The target is the Apple domain of human plasma kallikrein: CHSKIYPGVDFGGEELNVTFVKGVNVCQETCTKMIRCQFFTYSLLPEDCKEEKCKCFLRLSMDGSPTRIAYGTQGSSGYSLRLC

The starting antibody Fv, with each chain numbered sequentially, is: VH: EVQLLESGGGLVQPGGSLRLSCAASGFTVYRSFMSWVRQAPGKGLEWVSSITNIAGVTYYADSVKGRFTISRDNSKNTLYLQMNSLRAEDTAVYYCARHHVAFDEGKKNKGVWGQGTTVTVSS VL: QAVLTQPASLSASPGASASLTCTLRSGISVGEYIIYWYQQKPGSPPQYLLRYFSELMKQQGSGVPSRFSGSKDASANAGILLISGLQSEDEADYYCMIPHENSRVFGGGTKLTVL

A model of the two together, with the target as the first chain:
């Protein structure tokens, strides 16, 4: 399964959890392992990062698609690999 | 072939209850995002309730919250809507629907609607 | 104020184009939403047509002709469904929808007449 990462995009939805992880691919893996997580945003904003890790926002919606999308953000978004 | 078939509609008095069923074929309800959407006579579409794939997280419109319950039976591949404390304004055709999910998955995630089942709540 | 507003009716000639609008209320921006479109013919259930966020994030429904397309008009705060090369079978009710605040919000629908 080949899953796309969308740079510069914030996928909005219902918040399940926020965790600090080392890279966007780890953020995607975290979402994939969490049964309720449908999509995520990995933020690269300075205030969202500590040392080598940045916030991974784990989210869902009622149909698995983001309820809001913002362009021009500092970070990347993608889907749970279970959607493959 | 992907199909949805609703049943269980009918005439009921205010305050009564009905359970709608939506039998699915050609795909698995457990792995799908499913909804109930209703349409009052001569009116537009109104979302009623949804259930997510796998985890089964449920959502309800404010107008039905506390009165309606969405559920599924994975062994029967069937979606349900339990409707309690029915009101005249619940009179509508009720559609069962499967939704598309990701843009880039490339899979056949065809949105599918059933033919609908009619609920009439006479006052 | 309704979240989504659609004109009640629209008429266009065969072979022409029709531009159906779905206007979001003030306080929310069309640029942040995926706009879903559905067609409903008399006596039939709705059918999914397409969804549009941007040219890079859009999806055509299975079997939906390419003459149906989505776009947005940021200055009008509206989603747009364009139907080019209108045919008589395009006469139907058209609904837009956005997922909003843990709900699925439909517009009131536009009845398209092909004259």
């Amino acid at each position: 399964c080949h899953s796309k990462i969308y740079p510069g995009v914030d996928f909005g939805g219902e918040e399940l959890n926020v965790t600090f992880v080392k890279g966007v691919n780890v953020c995607q893996e975290t979402c994939t392992k969490m049964i309720r997580c449908q999509f995520f945003t990995y933020s690269l904003l300075p205030e969202d990062c500590k040392e080598e890790k940045c916030k991974c926002f784990l989210r869902l919606s009622m149909d698995g698609s983001p309820t809001r999308i913002a362009y021009g953000t500092q970070g990347s978004s993608g889907y749970s690999l279970r959607l493959c | 072939e992907v199909q949805l078939l609703e049943s269980g509609g009918g005439l009921v008095q205010p305050g009564g209850s009905l359970r709608l069923s939506c039998a699915a074929s050609g795909f698995t309800v457990y792995r799908s995002f499913m909804s109930w959407v209703r349409q009052a006579p001569g009116k537009g579409l109104e979302w009623v309730s949804s259930i997510t794939n796998i985890a089964g997280v449920t959502y309800y419109a404010d107008s039905v919250k506390g009165r309606f319950t969405i559920s599924r039976d994975n062994s029967k591949n069937t979606l349900y809507l339990q409707m309690n404390s029915l009101r005249a304004e619940d009179t509508a055709v009720y559609y069962c629907a499967r939704h598309h999910v990701a843009f880039d998955e490339g899979k056949k995630n065809k949105g599918v609607w059933g033919q609908g089942t009619t609920v009439t709540v006479s006052s | 104020q309704a979240v989504l507003t659609q004109p009640a009716s629209l008429s266009a000639s065969p072979g022409a184009s029709a531009s159906l609008t779905c206007t979001l209320r003030s306080g929310i921006s069309v640029g942040e939403y995926i706009i879903y479109w559905y067609q409903q013919k008399p006596g039939s259930p709705p059918q999914y047509l397409l969804r549009y966020f941007s040219e890079l994030m859009k999806q055509q429904g299975s079997g939906v002709p390419s003459r149906f397309s989505g776009s947005k008009d940021a200055s009008a705060n509206a989603g747009i469904l364009l139907i080019s090369g209108l045919q008589s079978e395009d006469e139907a009710d058209y609904y837009c929808m956005i997922p909003h605040e843990n709900s699925r919000v439909f517009g009131g629908g536009t009845k398209l007449t092909v004259l």

Every structure and binding outcome here is a prediction, and nothing has been measured.

## Variant 1

Problem: What does heavy Thr52Trp + heavy Ala102Val + light Pro99His do to affinity?

Solution: It reduces predicted affinity, so the starting design remains the reference. Heavy Trp52 lies against target Arg36 and Gln38, giving up threonine's contact with target Met62, which heavy Ser50 also loses. Heavy Val102 adds target His2 and Leu83, and light His99 hydrogen-bonds to target Asp63. Poorer packing around the methionine may outweigh these gains, though no substitution is tested alone.

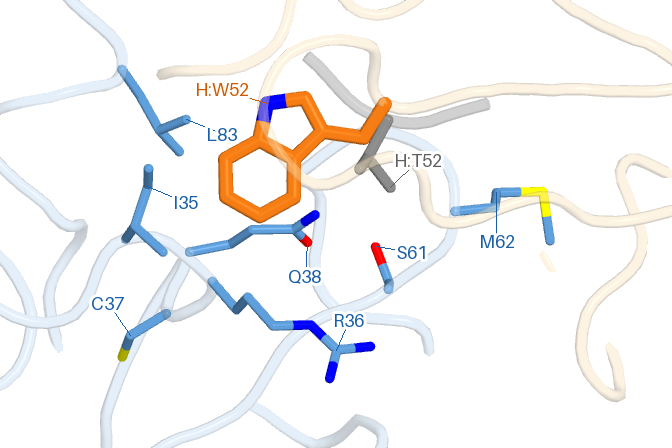
Heavy Thr52Trp near target Arg36, Gln38 and Met62, with the old side chain gray, the new one orange and target residues blue. The close-ups each come from a single predicted structure, whose polar contacts are dashed; the text counts only contacts that most of the models share.

## Variant 2

Problem: Is light Glu32Trp beneficial, detrimental or neutral?

Solution: Detrimental, by prediction, so glutamate stays. Tryptophan keeps the backbone hydrogen bond to target Ile69 but replaces a salt bridge to target Arg68 with simple packing. A flexible, acidic side chain may suit this spot better than a bulky ring.

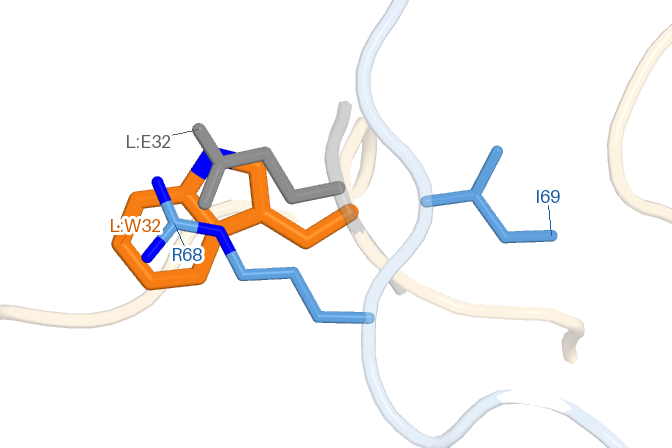
Light Glu32Trp beside target Arg68 and Ile69.

## Variant 3

Problem: Is heavy Val101Pro + heavy Glu105Pro harmful or helpful to the complex?

Solution: Slightly helpful in the model, and this becomes the reference. Heavy Val101 rested on target Leu83, whereas proline only grazes target Asp63 and Ser65. Heavy position 105 has no lasting contact either way. The contacts don't explain the gain, though prolines may usefully stiffen CDR-H3.

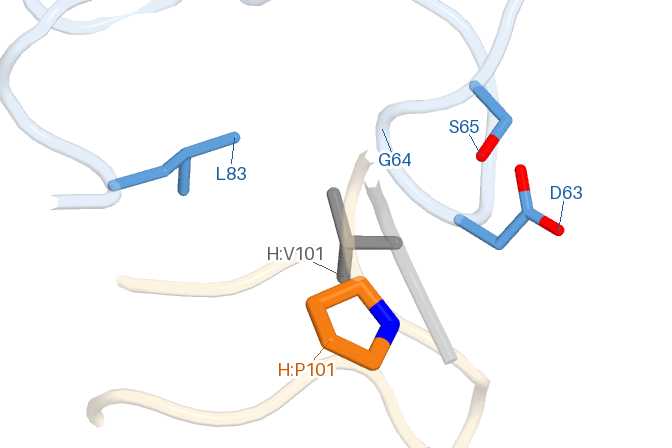
Heavy Val101Pro with target Asp63, Gly64, Ser65 and Leu83.

## Variant 4

Problem: Does heavy Ala55Glu + heavy Phe103Thr + light Phe53Tyr outperform the reference?

Solution: No, it is predicted to do far worse and is dropped. In the reference, heavy Ala55 touches target Arg36, heavy Phe103 brushes target Tyr79, and light Phe53 lies against target Ile69 and Tyr71. The variant cannot be placed reliably on the target, so its contacts and the cause remain unknown.

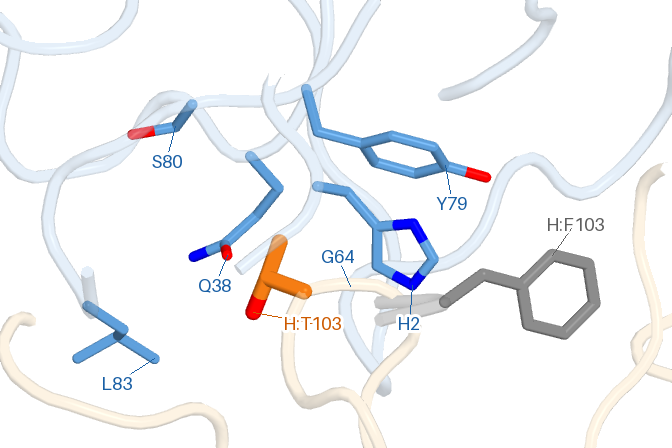
Heavy Phe103Thr near target His2, Tyr79 and Leu83, with the old binder overlaid on the new pose.

## Variant 5

Problem: Does binding get worse or better with light Pro99Val?

Solution: Most likely neither, the model says, so proline stays. Valine keeps this CDR-L3 position's contact with target Thr67 and adds target Met62, while heavy Ser50 loses that methionine. One small nonpolar residue seems able to replace another here.

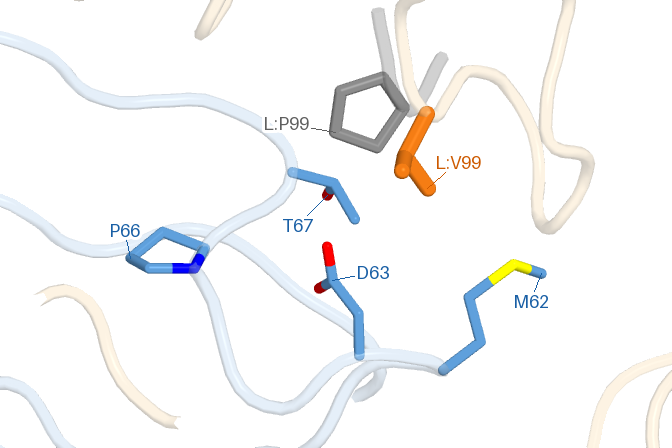
Light Pro99Val near target Met62 and Thr67.

## Variant 6

Problem: How does heavy Phe33Trp + heavy Pro105Asn affect affinity?

Solution: It leaves predicted affinity about the same, and the reference stands. In CDR-H1, the larger ring still covers target Gln38, Asp63 and Gly64 but trades target Met62 for Leu83. Heavy Asn105 gains a hydrogen bond to that leucine's backbone, while light Tyr36 and Arg51 lose theirs to target Asp63 and Ser65. Gains and losses may cancel.

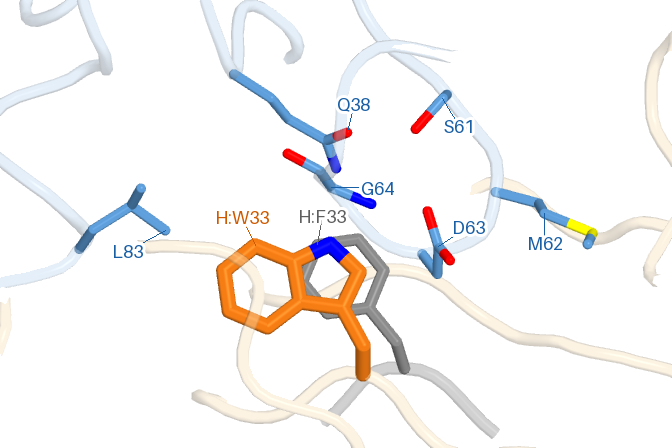
Heavy Phe33Trp among target Gln38, Met62, Asp63 and Leu83.

## Variant 7

Problem: Which label fits light Glu32Asp: beneficial, detrimental or neutral?

Solution: Detrimental in the prediction, so glutamate stays. Both acids form a salt bridge with target Arg68 and a backbone hydrogen bond with target Ile69, so these contacts don't explain the drop. Aspartate is one carbon shorter, suggesting that reach matters and charge alone is insufficient.

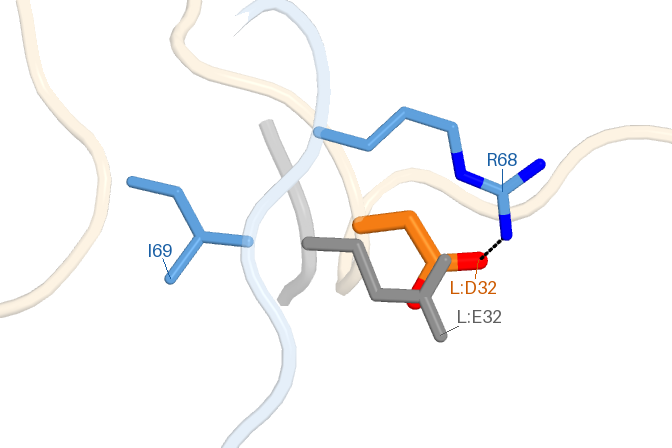
Light Glu32Asp beside target Arg68 and Ile69.

## Variant 8

Problem: Does heavy Val29Ile + heavy Pro105Ile + heavy Lys108Ile help or harm the complex?

Solution: It harms the modelled complex and is discarded. None of the original residues touches the target consistently, and afterwards only heavy Ile105 does, at target Leu83. Elsewhere, light Glu32 loses its salt bridge and heavy Asn53 its hydrogen bond to target Gln38, perhaps because the loops shift.

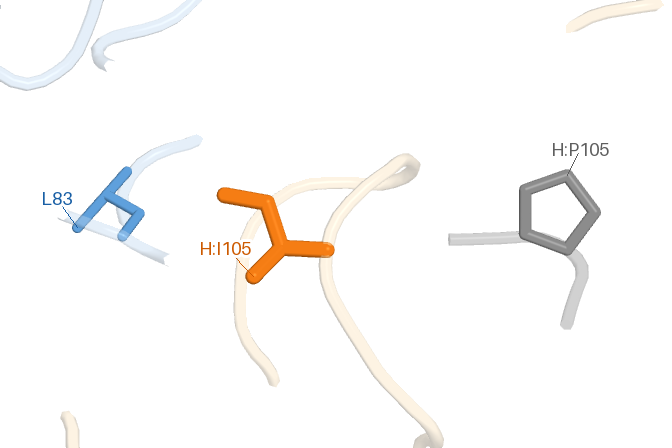
Heavy Pro105Ile near target Leu83, with the old binder overlaid on the new pose.

## Variant 9

Problem: Is it fair to say that heavy Tyr59His + heavy His100Arg beats the reference?

Solution: No, predicted performance is on par, and neither substitution is kept. Like tyrosine, heavy His59 hydrogen-bonds to target Glu14 and leans on target Met62, so either polar ring seems to serve. Heavy position 100 only skims the target before and after.

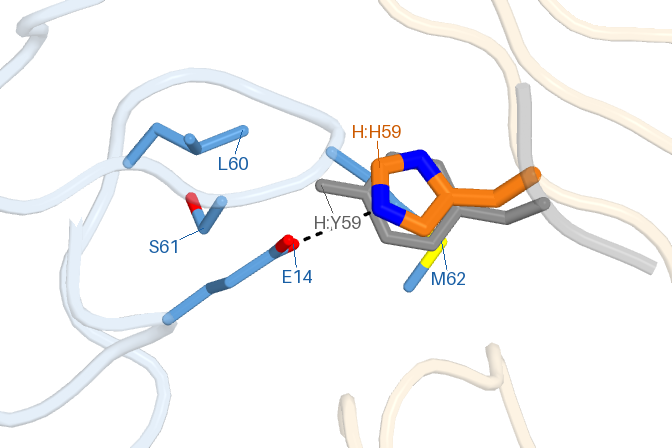
Heavy Tyr59His near target Glu14 and Met62.

## Variant 10

Problem: Is binding better or worse with heavy His99Lys?

Solution: Worse, by prediction, so histidine stays. Lysine preserves the contact with target Asp63 and adds a salt bridge, but light Glu32 loses its own to target Arg68. Light Arg104 already pairs with that aspartate, so a second positive charge may not repay the cost of shedding its water.

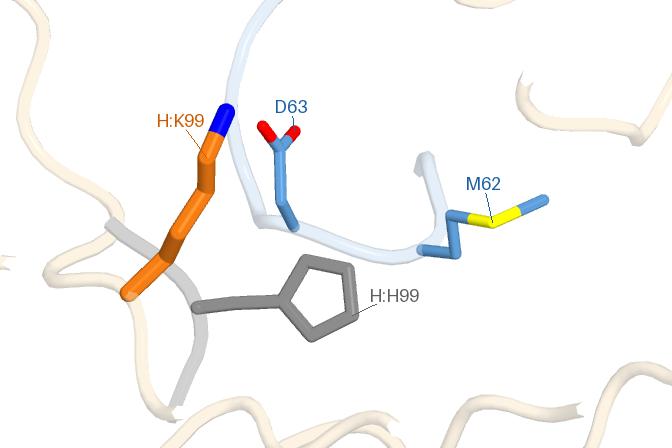
Heavy His99Lys beside target Met62 and Asp63.

## Variant 11

Problem: What happens to affinity with heavy Phe33Gln + heavy Val57Trp + light Pro99Thr?

Solution: Computed affinity falls, and the reference holds. Heavy Gln33 keeps target Asp63 but loses the ring's contacts with target Gln38, Met62 and Gly64. Heavy Trp57 keeps target Arg36 but loses Leu60. Light Thr99 adds a hydrogen bond to target Asp63. Lost packing plausibly dominates, though the three effects cannot be separated.

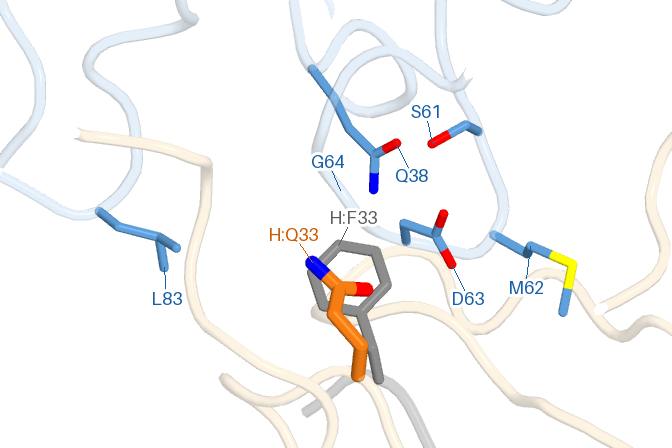
Heavy Phe33Gln among target Gln38, Met62, Asp63 and Gly64.

## Variant 12

Problem: Would you call heavy Ala102Phe + light Tyr33Leu + light Phe53Ile beneficial, detrimental or neutral?

Solution: Beneficial, by a large predicted margin, and all three enter the reference. Heavy Phe102 keeps alanine's contact with target Tyr79 and also reaches target His2, both natural partners for an aromatic ring. Light Leu33 stays against target Arg68, which gains hydrogen bonds to the backbones of light Ser29 and Gly31 while losing its salt bridge to light Glu32. Light Ile53 keeps target Ile69 but loses Tyr71. The ring packing and new hydrogen bonds may both help, but no single substitution can take the credit.

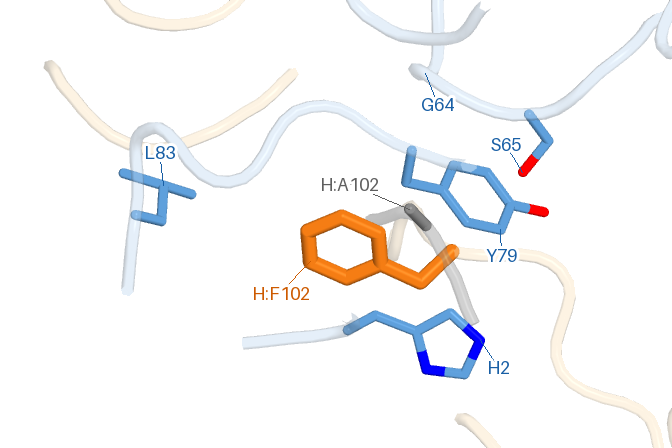
Heavy Ala102Phe near target His2 and Tyr79.

## Variant 13

Problem: Is light Ile53Asn harmful or helpful to the complex?

Solution: Helpful, the model predicts, and it becomes the reference. In CDR-L2, isoleucine touched only target Ile69. Asparagine keeps that contact and also meets target Tyr71, forming a hydrogen bond. A compact amide seems to suit this partly polar spot, even though light Ser29 and Gly31 lose their bonds to target Arg68.

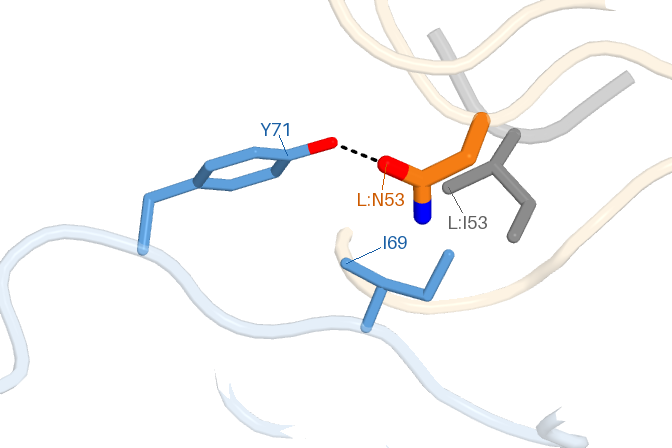
Light Ile53Asn beside target Ile69 and Tyr71.

## Variant 14

Problem: Does light Tyr36His + light Met57Tyr bind better than the reference?

Solution: No, predicted binding is about level, so neither is kept. Light Tyr57 adds target Tyr6 and Val9 to methionine's contacts with target Phe11, Ile69 and Tyr71. Light His36, however, loses the hydrogen bond to target Asp63, and light Asn53 loses its bond to target Tyr71. Broader packing may just offset these losses.

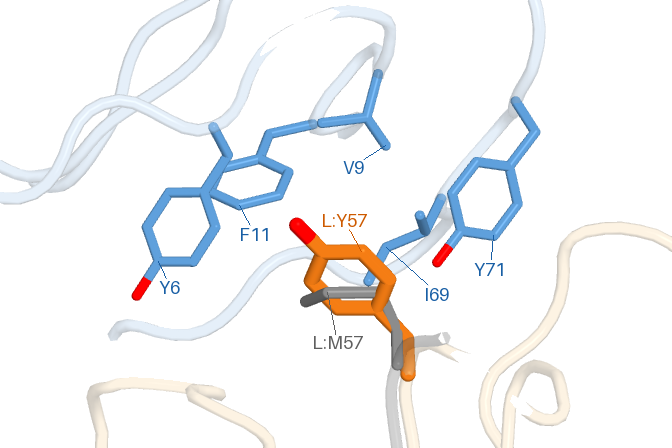
Light Met57Tyr among target Tyr6, Val9, Phe11, Ile69 and Tyr71.

## What the predictions favor

The best design, predicted to bind far better than the start, carries heavy Val101Pro + Ala102Phe + Glu105Pro and light Tyr33Leu + Phe53Asn: VH: EVQLLESGGGLVQPGGSLRLSCAASGFTVYRSFMSWVRQAPGKGLEWVSSITNIAGVTYYADSVKGRFTISRDNSKNTLYLQMNSLRAEDTAVYYCARHHPFFDPGKKNKGVWGQGTTVTVSS VL: QAVLTQPASLSASPGASASLTCTLRSGISVGELIIYWYQQKPGSPPQYLLRYNSELMKQQGSGVPSRFSGSKDASANAGILLISGLQSEDEADYYCMIPHENSRVFGGGTKLTVL

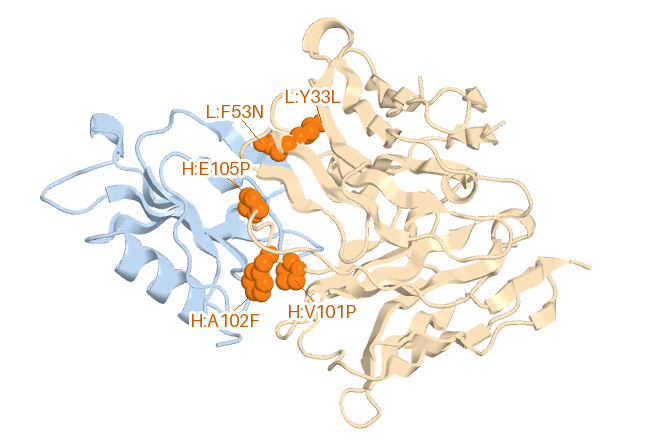
The final complex, with the target pale blue, the binder pale orange and side chains that differ from the start as orange spheres.

Around target Met62, the predictions favor an aromatic ring at heavy 33, small residues at heavy 50 and 52, and a polar ring at heavy 59 that also reaches target Glu14. Next door, target Asp63 is served by light Arg104, light Tyr36 and heavy His99, while light 99 accepts proline or valine.

Along the target strand from Arg68 to Tyr71, single substitutions support glutamate at light 32 and asparagine over isoleucine at light 53. Phenylalanine at heavy 102, facing target His2 and Tyr79, and leucine at light 33 are favored only as part of a group. The prolines at heavy 101 and 105 help slightly as a pair.

The predictions argue against tryptophan or aspartate at light 32 and lysine at heavy 99. Less directly, they disfavor tryptophan at heavy 52 or 57 and removing the ring at heavy 33. Any new hydrogen bond or salt bridge needs weighing against the contacts lost elsewhere.